Researcher: A tryptophan sits amid the helices at this site on a globin from Novosphingobium. How does our 73-residue minibinder meet it?

Target sequence: MEQPSPVPDTPYHRLGGAPVFEAIANRFYDLMDSDPAYAELRAMHAADLAPMRASLPKFLAGWAGGPRDWFEANPGRCMVSLHAPFTIEALTANQWADAMERAITDVAPEPAEIATSMREVLGRLARGMGR

Starting binder: MTEAELAYRAHMTELRARLELYLLSQPKSASDEEIDALFAHALRDARAGMGLSPEADALVEEYRRRAHEEARQ

Co-folded model of the target and the binder:
């Protein structure tokens, strides 16, 4: 085998890598931008979502065991510290979690068992940041 | 609680979530070597993000051990 053995089969790689995480992030922002159920969360974001559409898939990828581009550009940051201003209240934390869960569901990455696990873990993590 | 303590707790919370995902996502047929490589990757990521932390090291080891146990089920 020509490939080096140490690339682990992380959830990032098993779910299909960058295109899948880009699709999830873009669906998340499409929902936030278009569905009035997320109005409070949307109001916390700038009118132009393009920078967030570029950064969120990199964060999710690194969190799930893929390339760490976002974390190298944002040393000392993590999902909780990044969203501290946006997740102070339970309402917007719940909106974030709900939109992310819907985005993962809508993209339906395979294998479905891993996609379900990611949806559950991210949903719990996001809601736990709200207060 | 200080700002540094809040940041540390945030990193530990996120690490536990990542480790839960790793455990829930592993193939049932994963070999010992595949499991060890996965959790060695998680350890390197944790150290890159938060530096050396005996508590984080212990948490990664806890999940690595559980992953081996589940693979044998």
């Amino acid at each position: 085998m020509e490939q080096p053995s140490p690339v682990p089969d992380t959830p990032y790689h098993r779910l299909g890598g960058a295109p899948v995480f880009e699709a999830i992030a873009n669906r998340f922002y499409d929902l936030m931008d278009s569905d009035p159920a997320y109005a409070e969360l949307r109001a916390m974001h700038a009118a132009d979502l393009a920078p967030m559409r570029a950064s969120l898939p990199k964060f999710l990828a690194g969190w799930a065991g893929g390339p760490r581009d976002w974390f190298e550009a944002n040393p000392g940051r993590c999902m909780v510290s990044l969203h501290a201003p946006f997740t102070i209240e339970a309402l917007t934390a719940n909106q974030w979690a709900d939109a992310m869960e819907r985005a993962i569901t809508d993209v339906a990455p395979e294998p479905a068992e891993i996609a379900t696990s990611m949806r559950e873990v991210l949903g719990r993590l996001a809601r736990g940041m709200g207060r | 609680m200080t700002e540094a303590e809040l940041a540390y707790r945030a990193h530990m919370t996120e690490l536990r979530a990542r480790l839960e995902l790793y455990l829930l996502s592993q193939p049932k047929s994963a070999s010992d070597e595949e499991i060890d490589a996965l959790f060695a990757h998680a350890l390197r990521d944790a150290r890159a993000g938060m530096g050396l932390s005996p508590e984080a090291d212990a948490l990664v080891e806890e999940y690595r051990r559980r992953a081996h146990e589940e693979a044998r089920q």

Modeller: All structures and binding effects here are predicted, not measured. The binder's first helix crosses that tryptophan, target W63, touching it with E14, R18 and L21. Its second helix reaches target loop residues P8, T10, G65 and R68.

Researcher: What does the replacement E14L do in the binder's first helix?

Modeller: It comes out ahead in the prediction and becomes the current lead. Glutamate lay against target W63 and C78 and hydrogen-bonded to the M79 backbone. Leucine nestles against target F59 and M79, a greasy patch that probably suits it better than a charge.

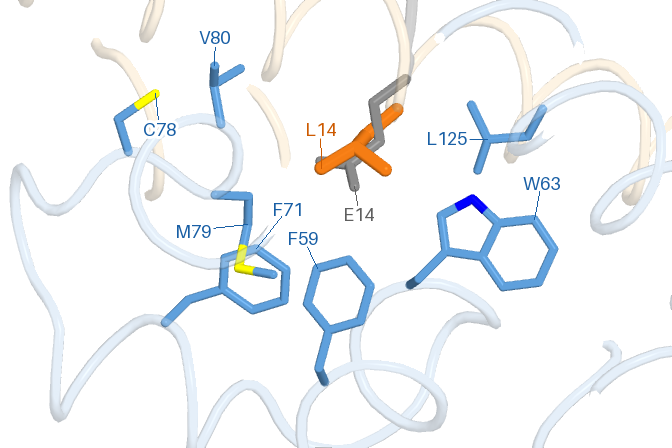
E14L near target F59, W63 and M79, with the old side chain gray, the new one orange and target residues blue. Each close-up shows one of several predicted models, with close polar atoms joined by dashes; the description keeps to bonds found in a majority of the models.

Researcher: And A10E with L14F?

Modeller: The prediction is about level, so neither stays. Glutamate adds target C78 and M79 to alanine's contact with V80, while phenylalanine keeps leucine's partners and reaches target L125 and M129. Broader contact brings no evident advantage.

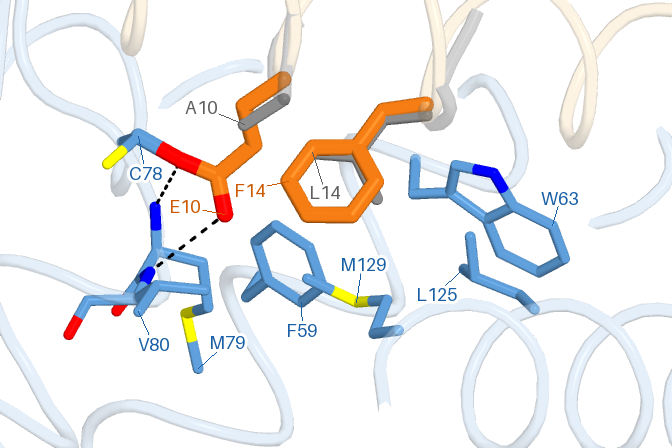
L14F and A10E beside target F59, M79, V80 and M129.

Researcher: What about R18N with D45K, in the first and second helices?

Modeller: This variant roughly ties with the current lead. Asparagine keeps arginine's hydrogen bond to the target W63 backbone but loses its packing there. Lysine trades aspartate's salt bridge with target R68 for a nearby like charge and a bond to the G62 backbone, which may compensate.

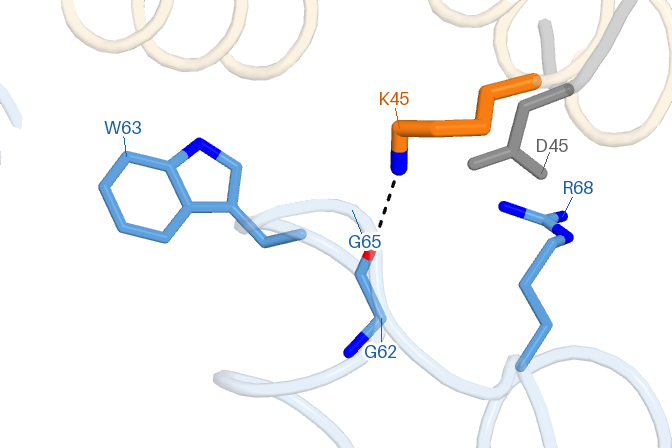
D45K with target G62 and R68.

Researcher: How does R18Y with L38A fare?

Modeller: It comes out far behind in the prediction. Tyrosine spreads over target P11 and W63 through G65 but lacks arginine's backbone hydrogen bonds. In the second helix, alanine loses leucine's hold on target P8 and T10. Either loss could matter.

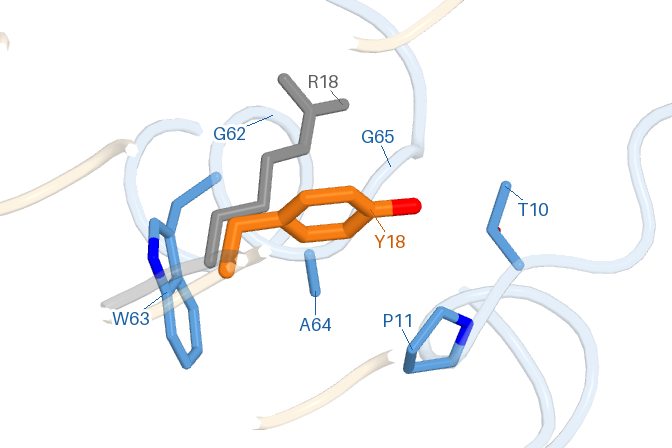
R18Y among target P11, W63, A64 and G65.

Researcher: And L38Y with A48V, both in the second helix?

Modeller: The prediction puts them far behind. Tyrosine touches target T10, P11 and G65, dropping leucine's contact with P8, while position 48 only grazes the target before and after. The binder shifts and its H41 loses target P8 and G65, perhaps to accommodate the ring.

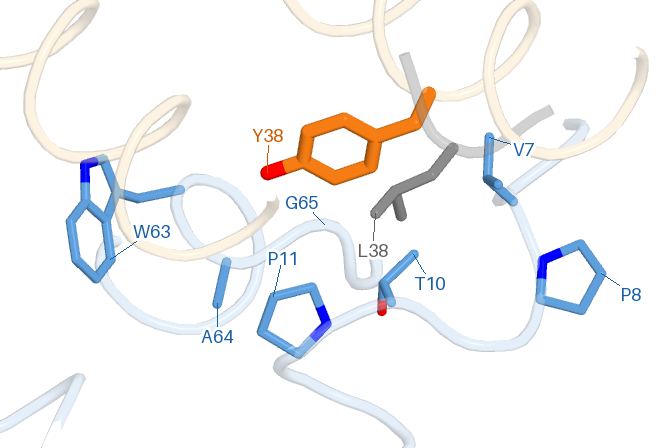
L38Y near target P8, T10, P11 and G65.

Researcher: What happens with A10M and A17I?

Modeller: This first-helix pair falls far behind the current lead. Position 10 moves from target V80 to H83 and M129, and isoleucine adds target V121 to alanine's W63 and L125. Binder L14 loses its backbone bond to target W63, but the contacts don't explain so large a drop.

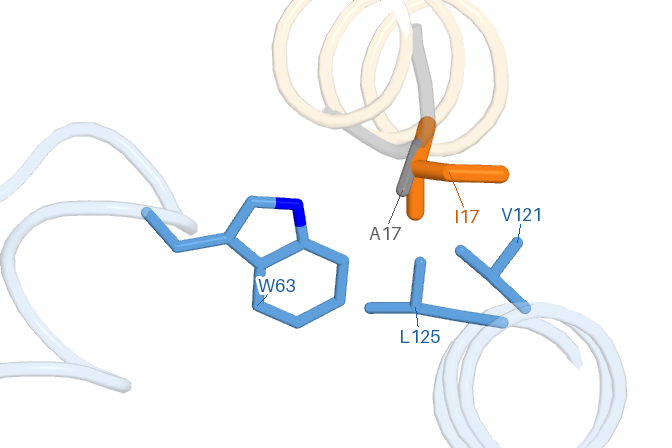
A17I facing target W63, V121 and L125.

Researcher: What of G49D with E70K?

Modeller: The pair comes out ahead and joins L14 in the current lead. Glycine, in the second helix, scarcely reached target R68, whereas aspartate forms a salt bridge with it. Position 70, in the third helix, has no lasting target contact either way. The bridge is the likelier cause, though it isn't isolated.

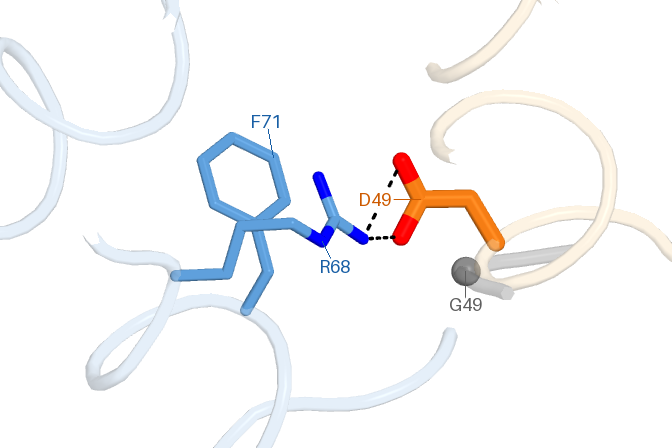
G49D beside target R68 and F71.

Researcher: How about L21M with L38F?

Modeller: That variant lands far behind in the prediction. Methionine retains leucine's target neighbours, P11, W63, A64, S117 and M118, and adds V121. Phenylalanine only brushes target T10 and P11, where leucine sat against P8 and T10. Binder R18 also loses its bond to target W63, suggesting a disturbed fit.

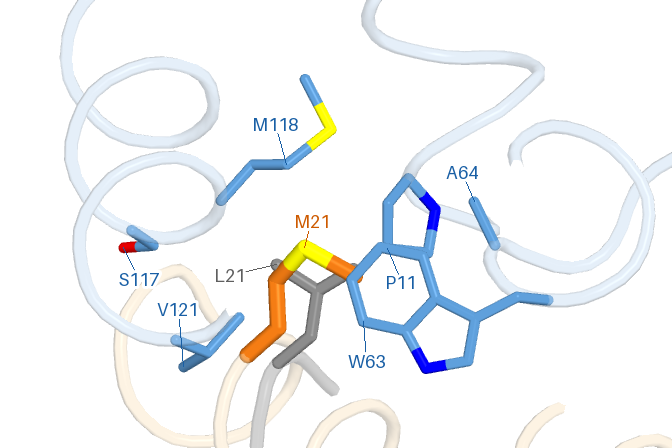
L21M among target P11, W63, M118 and V121.

Researcher: And A10W alone?

Modeller: It makes little predicted difference, so alanine stays. Alanine touches target M79 in the current lead, and tryptophan extends to F59 and M129 as well. There seems to be room for bulk here, but no reward.

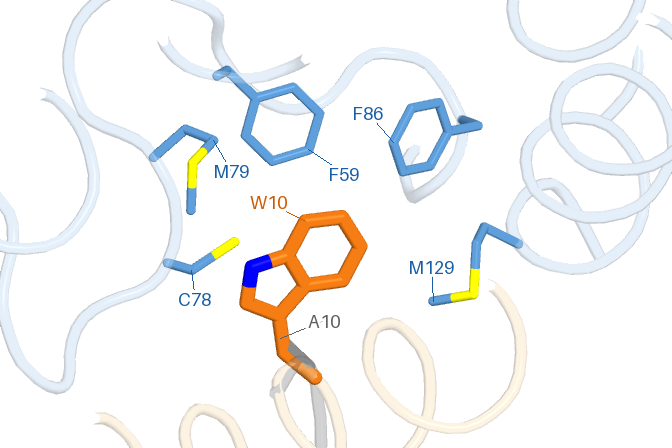
A10W near target F59, M79 and M129.

Researcher: What does L14E with E20Y do?

Modeller: It comes out behind. Glutamate 14 regains its bond to the target M79 backbone but loses leucine's contact with L125. Tyrosine 20 exchanges a salt bridge with target R124 for contact with V121. Returning a charge to the greasy patch probably costs something, given the E14L result.

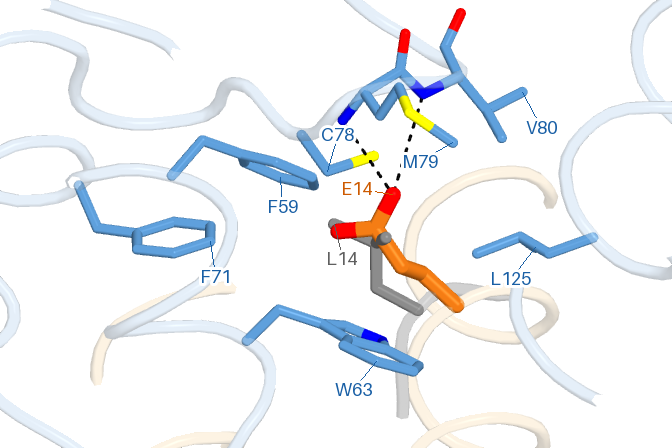
L14E with target F59, W63, C78 and M79.

Researcher: And A17S with E20L, both in the first helix?

Modeller: In the prediction they come out ahead, and both enter the current lead. Serine keeps alanine's contacts with target W63 and L125 and adds a hydrogen bond to W63. Leucine gives up glutamate's bridge to target R124 to rest on V121. Nonpolar contact may be worth more here than an ion pair.

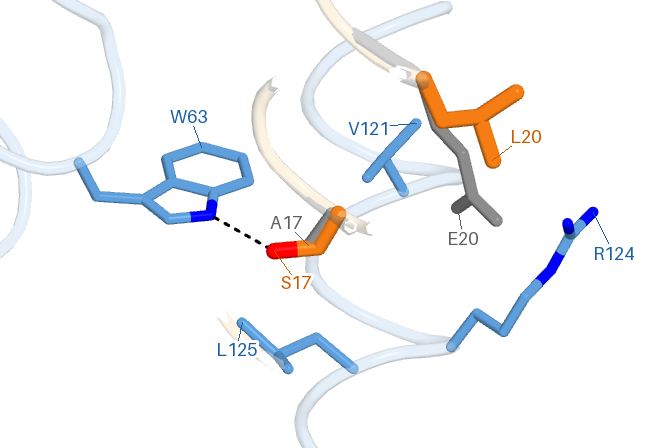
A17S and E20L facing target W63, V121, R124 and L125.

Researcher: What about S17T with S25H?

Modeller: Together they come out far behind. Threonine keeps serine's interactions and adds target V121. At the first helix's end, serine 25 met target R14 and I114; histidine also reaches T10, P11 and the D9 backbone. Binder H11 meanwhile loses target G76 and L82, so the added bulk may unseat the helix farther along.

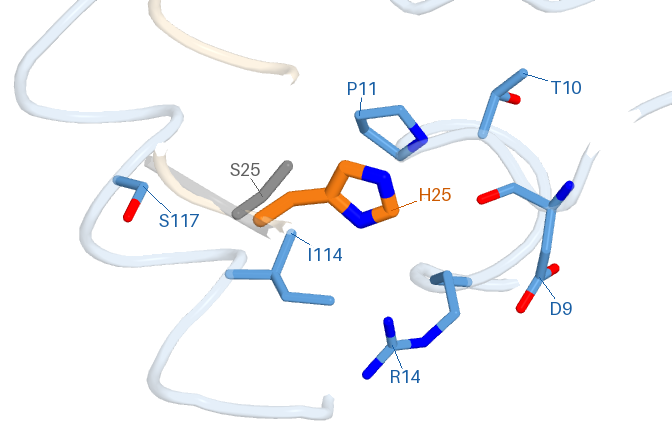
S25H among target D9, T10, P11, R14 and I114.

Researcher: How do Y22Q and L38N compare?

Modeller: They run about even with the current lead and aren't kept. Tyrosine leaned on target P11 and leucine on T10. Both new amides instead hydrogen-bond to the target D9 backbone, plausibly offsetting the lost packing.

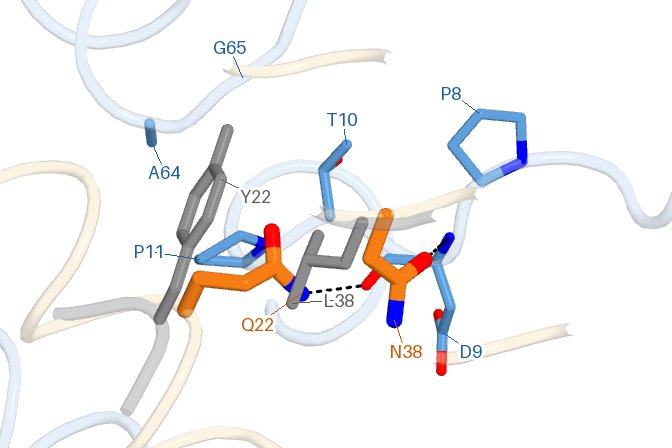
Y22Q and L38N near target D9, T10 and P11.

Researcher: And Y22K with D49W?

Modeller: This variant comes out far behind, with no reliable placement on the target. It removes the ring that met target P11 and the carboxylate paired with R68. Either might matter, but the new contacts are unknown.

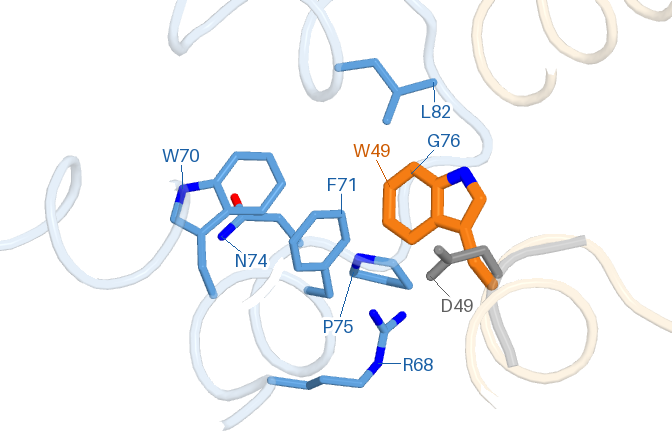
D49W laid onto the earlier design's pose, near target R68, W70 and F71.

Researcher: What does Q26E with D45E give?

Modeller: Essentially a draw in the prediction. Binder loop position 26 only skims target R14 either way. Glutamate 45 still lies against target R68 but lacks aspartate's salt bridge, which may be dispensable with binder D49 nearby.

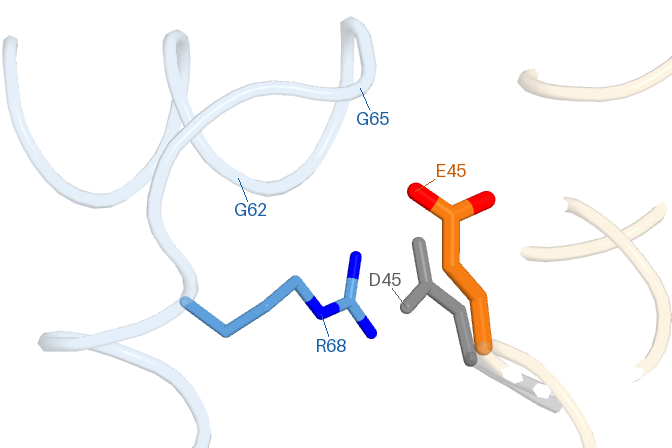
D45E beside target G62, G65 and R68.

Researcher: And S17A by itself?

Modeller: It comes out about level, so serine stays. Alanine still touches target W63 and L125 without the side-chain hydrogen bond. That suggests E20L supplied most of the gain when it arrived with A17S.

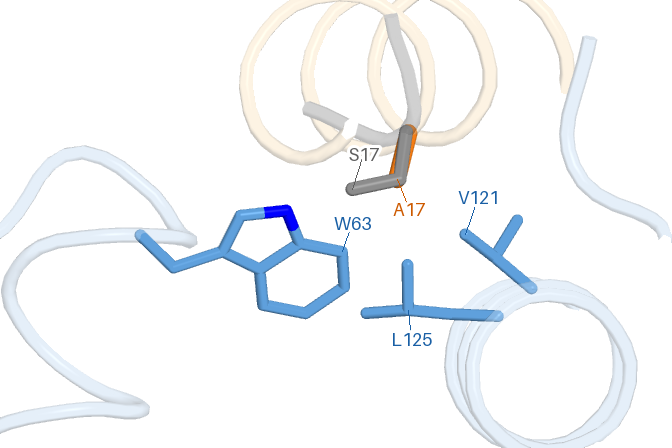
S17A facing target W63, V121 and L125.

Researcher: What about Y22I with A67S?

Modeller: The prediction hardly moves, and the current lead stands. Isoleucine meets target P11 as tyrosine did, so a ring seems unnecessary. Position 67, in the third helix, makes no persistent target contact as either residue.

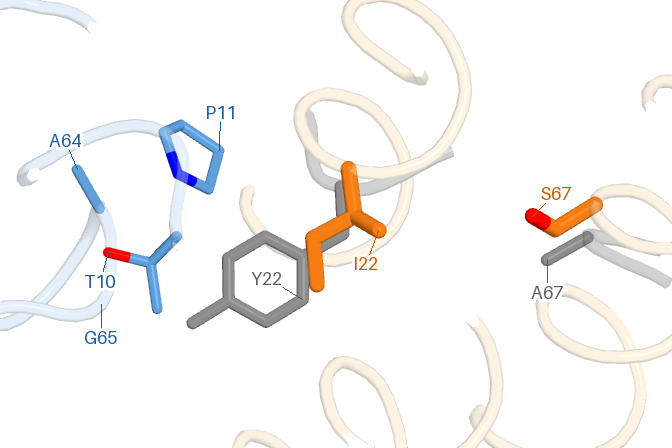
The Y22I and A67S variant, with target T10, P11, A64 and G65.

Researcher: Which design is best overall?

Modeller: The one carrying E14L, A17S, E20L, G49D and E70K. It comes out far ahead of the start in the prediction, with a confidently modelled interface.

Its sequence: MTEAELAYRAHMTLLRSRLLLYLLSQPKSASDEEIDALFAHALRDARADMGLSPEADALVEEYRRRAHEKARQ

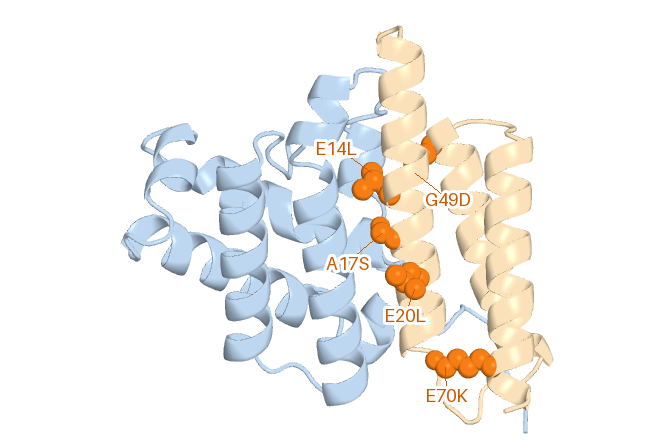
The whole final complex, with the target pale blue, the binder pale orange and side chains that differ from the start as orange spheres.

Researcher: So what does this target want from a binder?

Modeller: The predictions favor a nonpolar face on the first helix: leucine 14 against target F59 and L125, leucine 20 on target V121, and leucine 21 beside target W63 and M118. Alanine or serine suits binder position 17. On the second helix, they favor aspartate 49 facing target R68, though that evidence comes from paired replacements. Binder positions 10, 22 and 45 tolerate some variety.

They argue against glutamate at binder position 14. Larger residues at 17 or 25, tyrosine at 18, methionine at 21, tryptophan at 49, and alanine or aromatic rings at 38 also warrant caution, although each falls behind only alongside another replacement.